# Single-domain antibody design against a bacterial polymerase beta nucleotidyltransferase domain-containing protein

Target sequence: MTTEQQIVATFLPFAPEKIILFGSQAHGGNDEFSDIDLIIVYKTEKRFMDRLRDLYMAWNFSKAVDILAYTPDEFNMMIRENPFIQDAVANGKTLYARPH

Starting nanobody (VHH) binder, numbered sequentially along the chain: QVQLQESGGGLVQAGGSLRLSCAASGNIFGINSMGWYRQAPGKEREFVAAILGRGNTYYADSVKGRFTISRDNAKNTVYLQMNSLKPEDTAVYYCASLYFFYWGQGTQVTVSS

Folding the sequences together gives this model.
């Protein structure tokens, strides 16, 4: 299983709207790099800290992951207002998007 | 409520250095994932640097190699070390959480030629 397949399989049970891999090295979009930085967008009533706890508890692989966990409304606000998130989304790799 | 306080700005000559601080207080979940941003007069706010929860750092191309973001979790503070400053670095610098829409009040950095 590739790292990207591991990511999607791990977080799909949370019914995400989107999973975005960002922060890949300057070599652009290659999988298998050691650092994994993720945006995970999913509906939840949990506060930020409890989301991270749930998502990190689901990750069972030795490779380190860092997660930004937004609800859809929060994500829409961040892509409007936050230049770092705007860039991360524009240059990141969408690993999963919920079908309509 | 969350309060962010930037400090360390000032007037400096080109080629000089400054160290900015962003202290967080209130009910914030520490300074886990934080960013520095800047806004010059008449321009949009732009990204400068970010540090994520496990310590990964990101930099805008315009500052890469000159600026360093760091974090002291015990002091609940994020720093921006700015070296080799240029007049185009002149701006109000803000810190902000990647999880909240709280901007600090900003600290002015003015780089004279």
């Amino acid at each position: 299983m590739t790292t990207e397949q591991q990511i999607v399989a791990t977080f799909l049970p949370f019914a995400p709207e989107k999973i975005i891999l960002f922060g890949s090295q300057a070599h652009g979009g290659n999988d298998e790099f050691s650092d994994i930085d993720l945006i995970i967008v999913y509906k939840t009533e949990k506060r930020f800290m409890d989301r991270l706890r749930d998502l990190y508890m689901a990750w069972n692989f030795s490779k380190a992951v860092d997660i930004l966990a937004y609800t859809p409304d929060e994500f829409n606000m961040m892509i409007r207002e936050n230049p770092f998130i705007q860039d991360a989304v524009a240059n990141g790799k969408t690993l999963y998007a919920r079908p309509h | 409520q969350v309060q962010l306080q930037e400090s360390g700005g000032g007037l400096v000559q080109a080629g000089g250095s400054l160290r900015l601080s962003c202290a967080a207080s209130g009910n914030i979940f520490g300074i886990n994932s934080m960013g520095w941003y800047r806004q010059a007069p008449g321009k949009e706010r732009e990204f400068v640097a970010a540090i994520l929860g496990r310590g990964n750092t990101y930099y805008a191309d315009s500052v890469k190699g000159r600026f360093t973001i760091s974090r002291d979790n015990a002091k609940n503070t994020v720093y921006l070390q700015m070296n080799s400053l240029k007049p185009e670095d002149t701006a109000v610098y803000y810190c902000a959480s990647l999880y909240f829409f709280y901007w600090g009040q900003g600290t002015q950095v003015t780089v004279s030629s």

All structures and effects on binding described here came from computation, and none was measured experimentally.

## Step 1: R54V, L98V, Y99T, F101T

The predicted effect of R54V in CDR2 with L98V, Y99T and F101T in CDR3 was negative, so the starting design remained the parent. Binder Y99 had packed against target F48, L52 and L68 and hydrogen-bonded to the I67 backbone, whereas threonine reached only F48. Position 98 lost its backbone hydrogen bond to target Y70, position 101 left target M77, M78 and E81, and position 54 left target A64. Together, the smaller side chains probably covered too little surface.

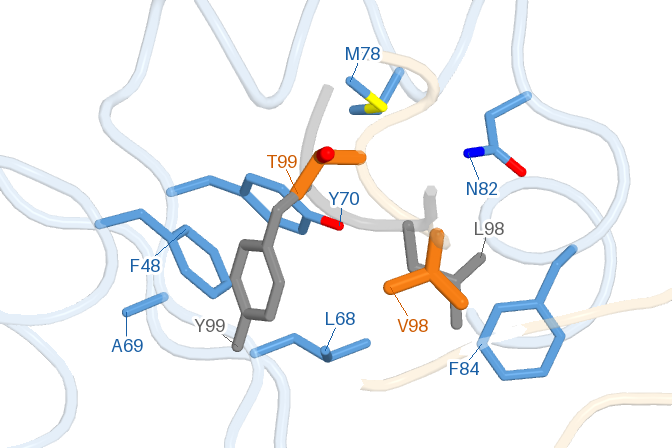
L98V and Y99T near target F48, L68, Y70 and F84, with old side chains in gray, new ones in orange and target residues in blue. In every panel, a dashed line is a polar contact in that particular model; a bond that most other predictions lack is treated as absent in the text.

## Step 2: A50L, Y58L

Introducing A50L and Y58L into CDR2 was predicted to be strongly deleterious. Binder Y58 had lain against target F22, G23, D37 and F84 and hydrogen-bonded to D37. Leucine retained F22 and F84 but had no hydroxyl to offer the aspartate, a plausible source of the penalty. Binder L50 touched target F84 just as alanine had, and binder F29 lost target F48 and M49.

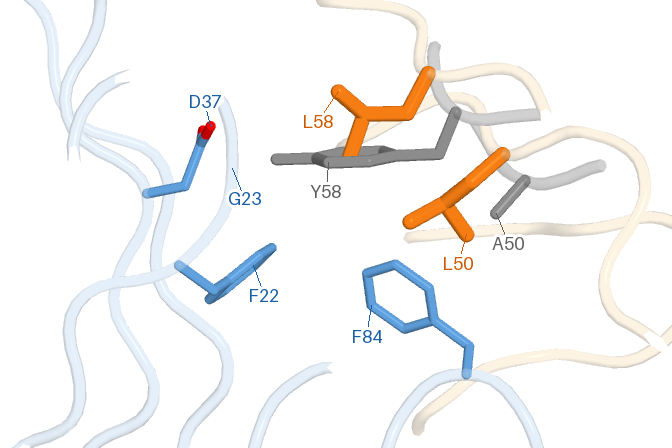
Y58L and A50L beside target F22, G23, D37 and F84.

## Step 3: R54G, Y99P

R54G and Y99P had a large negative predicted effect, and no reliable complex was modelled. In the parent, binder R54 lay against target A64 and D66, and binder Y99 against target F48, L52 and L68. Glycine may have loosened CDR2, while proline, which lacks a backbone NH, may have distorted CDR3.

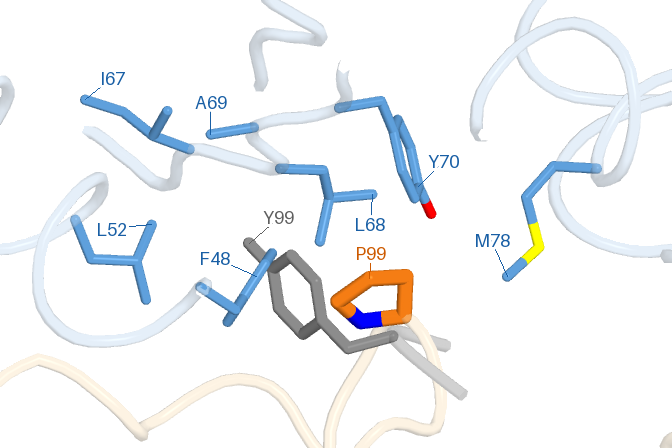
Y99P near target F48, L52, I67 and L68.

## Step 4: R54Y, L98T

The pair R54Y and L98T was predicted to be highly deleterious and left the binding geometry uncertain. Tyrosine removed a positive charge beside target D66, and threonine shortened a nonpolar side chain that had rested on target F84. Both original residues had also made backbone hydrogen bonds, to target D66 and Y70 respectively, which either change might have disturbed.

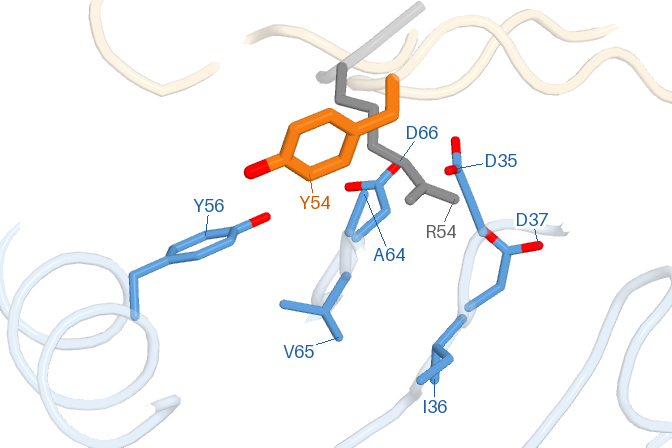
R54Y near target Y56, A64 and D66.

## Step 5: N56R, Y99V, F101N

N56R, Y99V and F101N were together predicted to be beneficial, and this design became the parent. In CDR2, binder N56 had hydrogen-bonded to target D37, whereas arginine formed salt bridges with both D35 and D37. CDR3 gave up contacts: binder V99 kept only target F48, and binder N101 kept target M77 and E81 but lost M78. Charge pairing was the likeliest source of the gain, although no change was tested alone.

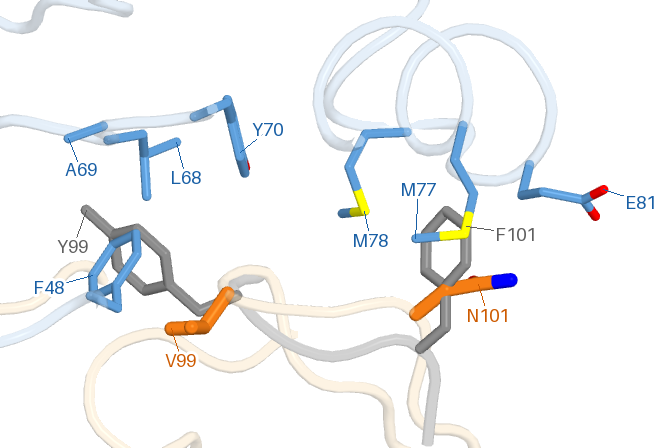
Y99V and F101N near target F48, L68, M77, M78 and E81.

## Step 6: N32M, G55K, V99F

For N32M, G55K and V99F, the predicted effect was negative. Binder F99 extended from target F48 to L52 and L68, but binder position 32, in CDR1, lost target M49, and K55 found no stable partner. Binder G53 also lost its backbone hydrogen bond to target D66. Disturbance of CDR1 and CDR2 may have outweighed the added aromatic packing.

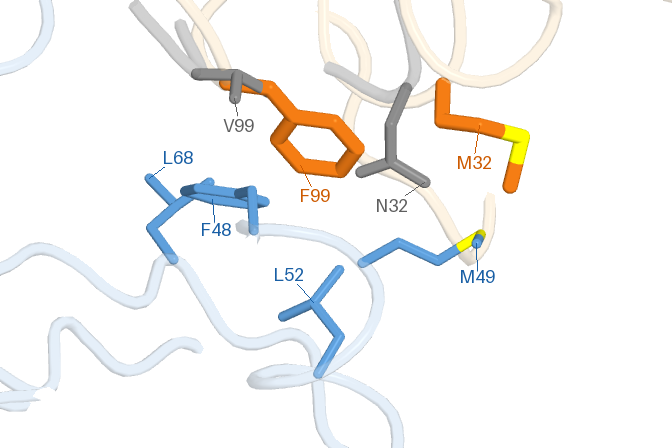
V99F and N32M near target F48, M49, L52 and L68.

## Step 7: F29Y, A50F, L52F, Y58S

Combining F29Y, A50F, L52F and Y58S was predicted to be severely deleterious, with no dependable placement of the binder. In the parent, binder A50 fitted against target F84, and binder L52 against target F22, D37 and D66, so phenylalanines may have crowded both sites. Serine removed the ring that had carried the hydroxyl of binder Y58 to target D37, and F29Y added polarity beside nonpolar target F48 and M49.

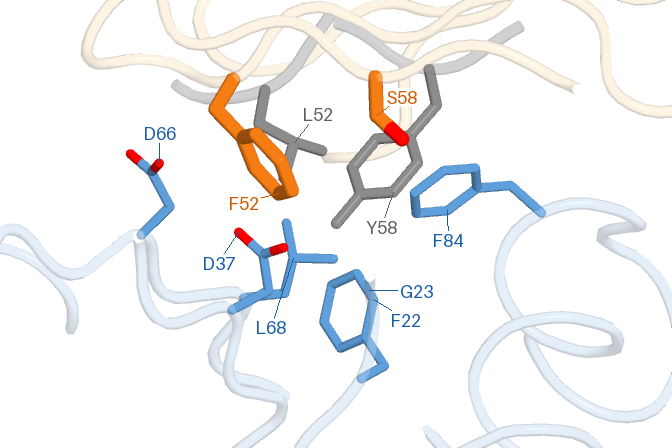
L52F and Y58S near target F22, G23, D37, D66 and F84.

## Step 8: L52R, G53H, N101K

The predicted effect of L52R, G53H and N101K was strongly negative, and no trustworthy complex emerged. Positive charge might have seemed suitable, since binder L52 faced target D37 and D66 and binder N101 faced target E81. However, the leucine also packed against target F22, and binder G53 hydrogen-bonded to D66 through its backbone. Larger polar side chains may not have fitted this part of CDR2.

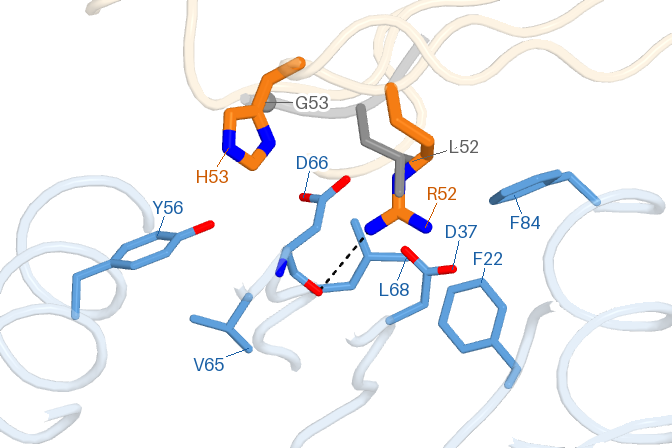
L52R and G53H near target F22, D37 and D66.

## Step 9: G30L, I31L, N32Y, M34A

The CDR1 changes G30L, I31L, N32Y and M34A had a positive predicted effect and were carried forward in a new parent. Binder N32 had touched only target M49, whereas tyrosine spread across F48, M49 and L52, a nonpolar helical patch suited to an aromatic ring. Framework W103 of the binder also gained target N82. Binder positions 30, 31 and 34 made no persistent contact before or after, though they may have helped indirectly by shaping the loop.

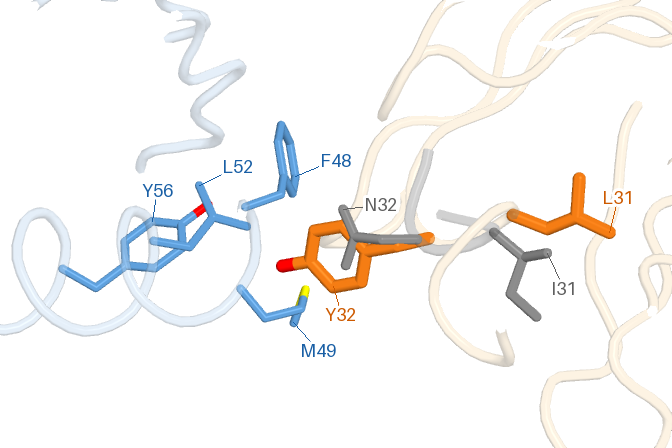
N32Y and I31L near target F48, M49, L52 and Y56.

## Step 10: R56K, Y58D

R56K with Y58D was predicted to be highly deleterious and gave no reliable binding geometry. Lysine preserved the charge of binder R56 but lacked the guanidinium group that had bridged target D35 and D37. Probably more damaging, aspartate at binder position 58 removed the ring from target F22 and F84 and introduced a negative charge near D37.

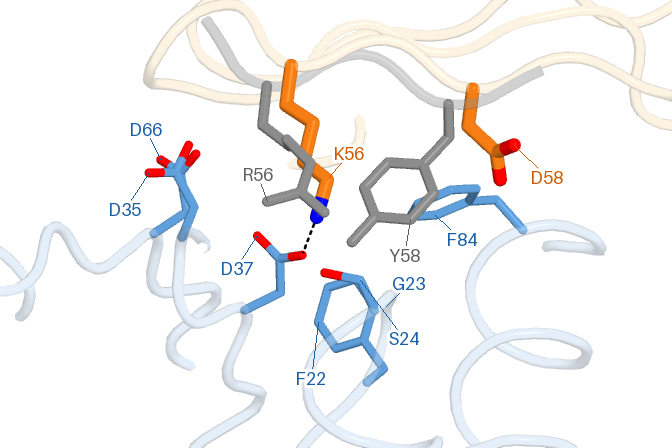
R56K and Y58D near target F22, D35, D37 and F84.

## Step 11: F29Y, L98D

A large negative effect was predicted for F29Y and L98D. Binder Y29 touched target M49 as phenylalanine had. Binder D98 kept the backbone hydrogen bond to target Y70 and added a hydrogen bond to N82, but lost leucine's packing against F84 and I85. Other binder contacts with target E74, E81 and N82 also disappeared. Placing a carboxylate in this nonpolar site probably cost more than the new bond returned.

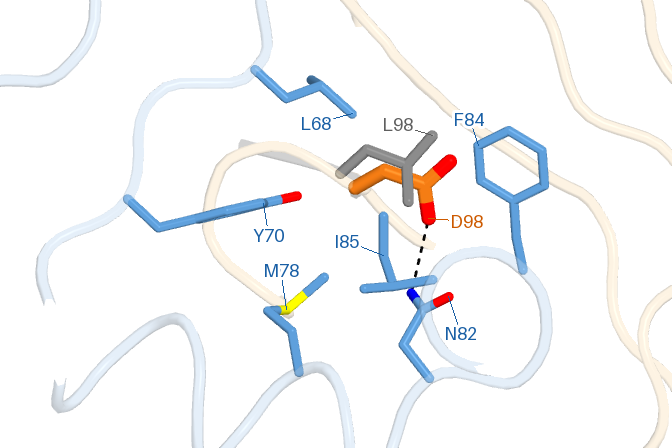
L98D among target Y70, N82, F84 and I85.

## Step 12: S33T, S97A, F100D, N101S

The set S33T, S97A, F100D and N101S was predicted to be deleterious. Binder T33 met target L68 more fully, while A97 remained marginal. Binder F100 had lain against target F48 and E74, but aspartate only grazed M78. Binder S101 hydrogen-bonded to target E81 and kept M77 while losing M78. Thinner packing or a negative charge near the target glutamates could have explained the decline.

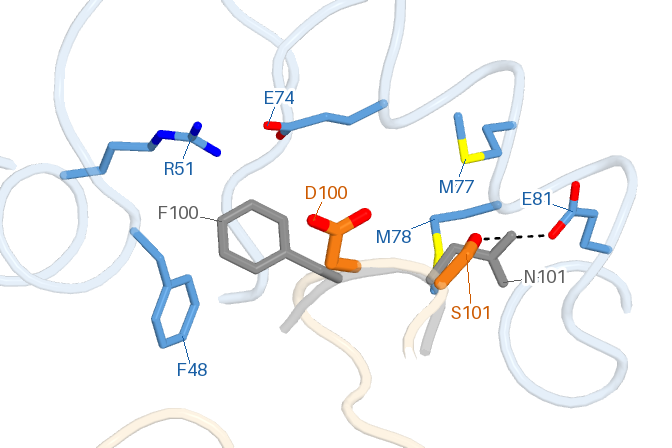
N101S and F100D near target F48, E74, M77, M78 and E81.

## Step 13: F29M, Y32G, R56L, F100S

F29M, Y32G, R56L and F100S produced a strongly negative predicted effect. Glycine at binder position 32 gave up target F48, M49 and L52, and binder L56 touched target D35 but could form no salt bridge. Binder M29 retained target M49, while S100 lost target F48 and E74. The set thus removed both aromatic packing and charge pairing.

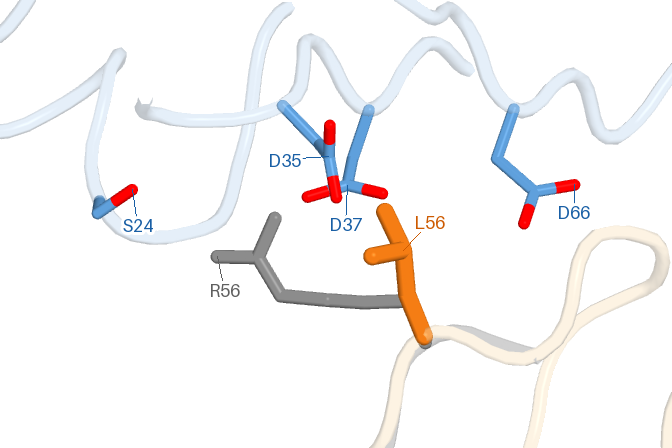
R56L near target S24, D35, D37 and D66.

## Step 14: F29M, F100S

On their own, F29M and F100S were predicted to be beneficial, yielding the next parent. The contacts did not explain the gain: binder M29 touched target M49 as before, and binder S100 merely brushed target M78 after losing F48 and E74. Comparison with step 13 did, however, trace that step's penalty to Y32G, R56L or both.

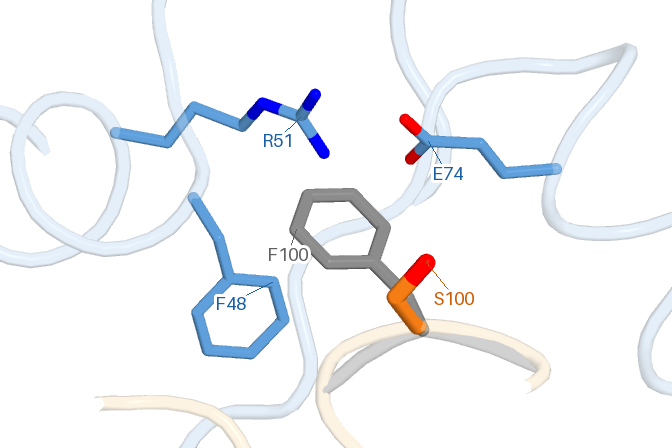
F100S near target F48, R51 and E74.

## Step 15: G53R, R54W

The predicted effect was negative for G53R with R54W. Both binder positions kept their backbone hydrogen bonds to target D66, and W54 added a hydrogen bond to target Y56, which arginine had only packed against. However, R53 formed no salt bridge, and binder Y32 lost target L52. Extra bulk in CDR2 may have displaced the neighboring CDR1.

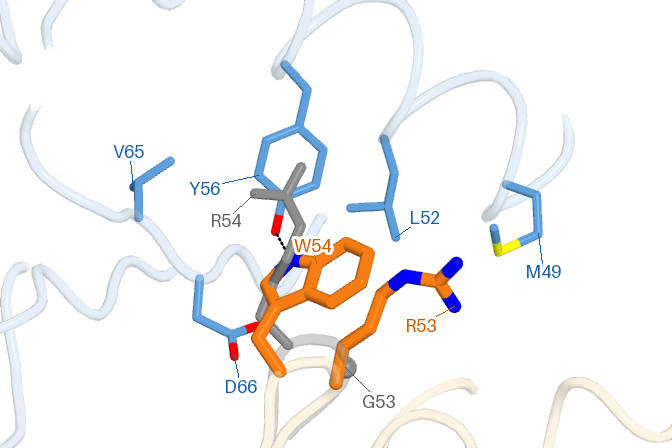
R54W and G53R near target L52, Y56 and D66.

## Step 16: M29I, V99Y

M29I and V99Y were predicted to be strongly deleterious. Binder I29 retained target M49, and the restored Y99 touched only target F48, without its original reach to L52 and L68. Binder N101 lost target M78, and binder W103 lost target N82. Binder Y32 may by then have occupied the space that the ring needed, although a contribution from M29I could not be excluded.

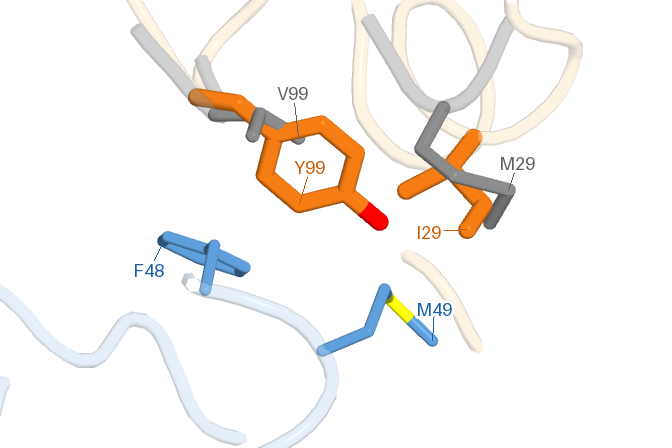
V99Y and M29I near target F48 and M49.

## Step 17: G53R, R56W, Y58V, V99I

Together, G53R, R56W, Y58V and V99I had a large negative predicted effect, and the complex could not be modelled reliably. Tryptophan could not replace the salt bridge from binder R56 to target D37, nor valine the hydrogen bond from binder Y58 to the same residue. These losses seemed likelier causes than the added bulk at binder positions 53 and 99, beside target D66 and F48.

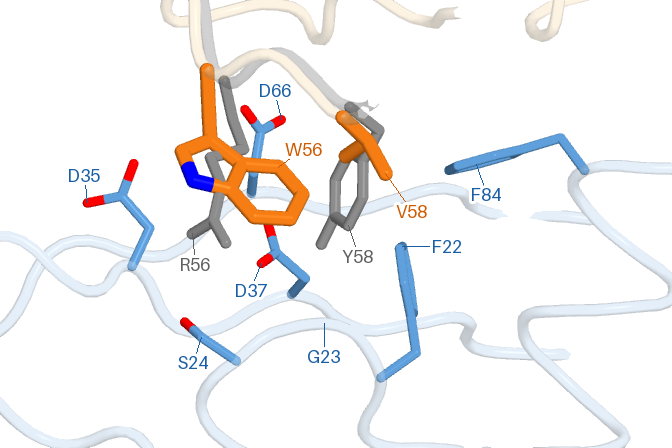
R56W and Y58V near target F22, D35, D37 and F84.

## Final design and target preferences

The best design came from step 14 and carried F29M, G30L, I31L, N32Y, M34A, N56R, Y99V, F100S and F101N. Its interface was modelled with confidence, and its predicted binding was far better than that of the starting design.

Final sequence: QVQLQESGGGLVQAGGSLRLSCAASGNIMLLYSAGWYRQAPGKEREFVAAILGRGRTYYADSVKGRFTISRDNAKNTVYLQMNSLKPEDTAVYYCASLVSNYWGQGTQVTVSS

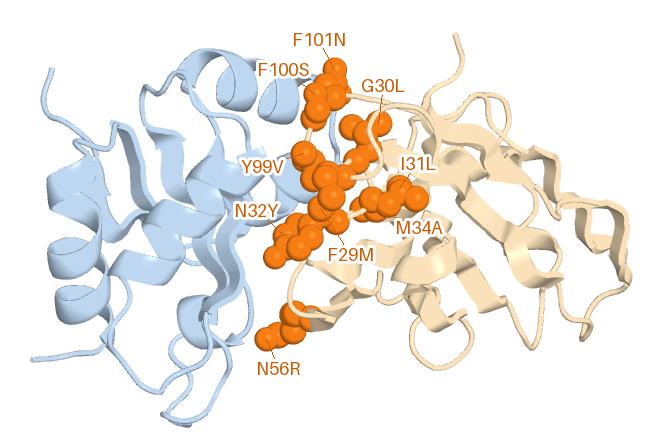
The final complex, with the target in pale blue, the binder in pale orange and side chains that differ from the start as orange spheres.

Because changes came in groups, preferences at single positions remained inferences. In CDR2, the predictions favored arginine at 56 and tyrosine at 58, both engaging target D37, with the tyrosine ring against target F22 and F84. Every set that replaced either fared much worse. They also favored keeping the compact A50 and L52, along with G53 and R54, whose backbones hydrogen-bonded to target D66.

At the nonpolar target patch of F48, M49 and L52, the favored binder combination was methionine at 29, an aromatic ring at 32 and a small valine at 99. Binder L98 supplied nonpolar packing against target F84 and I85 and a backbone hydrogen bond to Y70. Small, uncharged polar residues sufficed at binder positions 100 and 101, the latter against target M77, M78 and E81. Binder framework residues Y37, F47 and W103, never varied, covered target N82, P83 and F84.

The predictions disfavored sets that put aspartate at binder positions 58, 98 or 100, enlarged positions 50, 52 or 53, or placed an aromatic ring back at 99. An added hydrogen bond did not rescue designs that gave up packing elsewhere.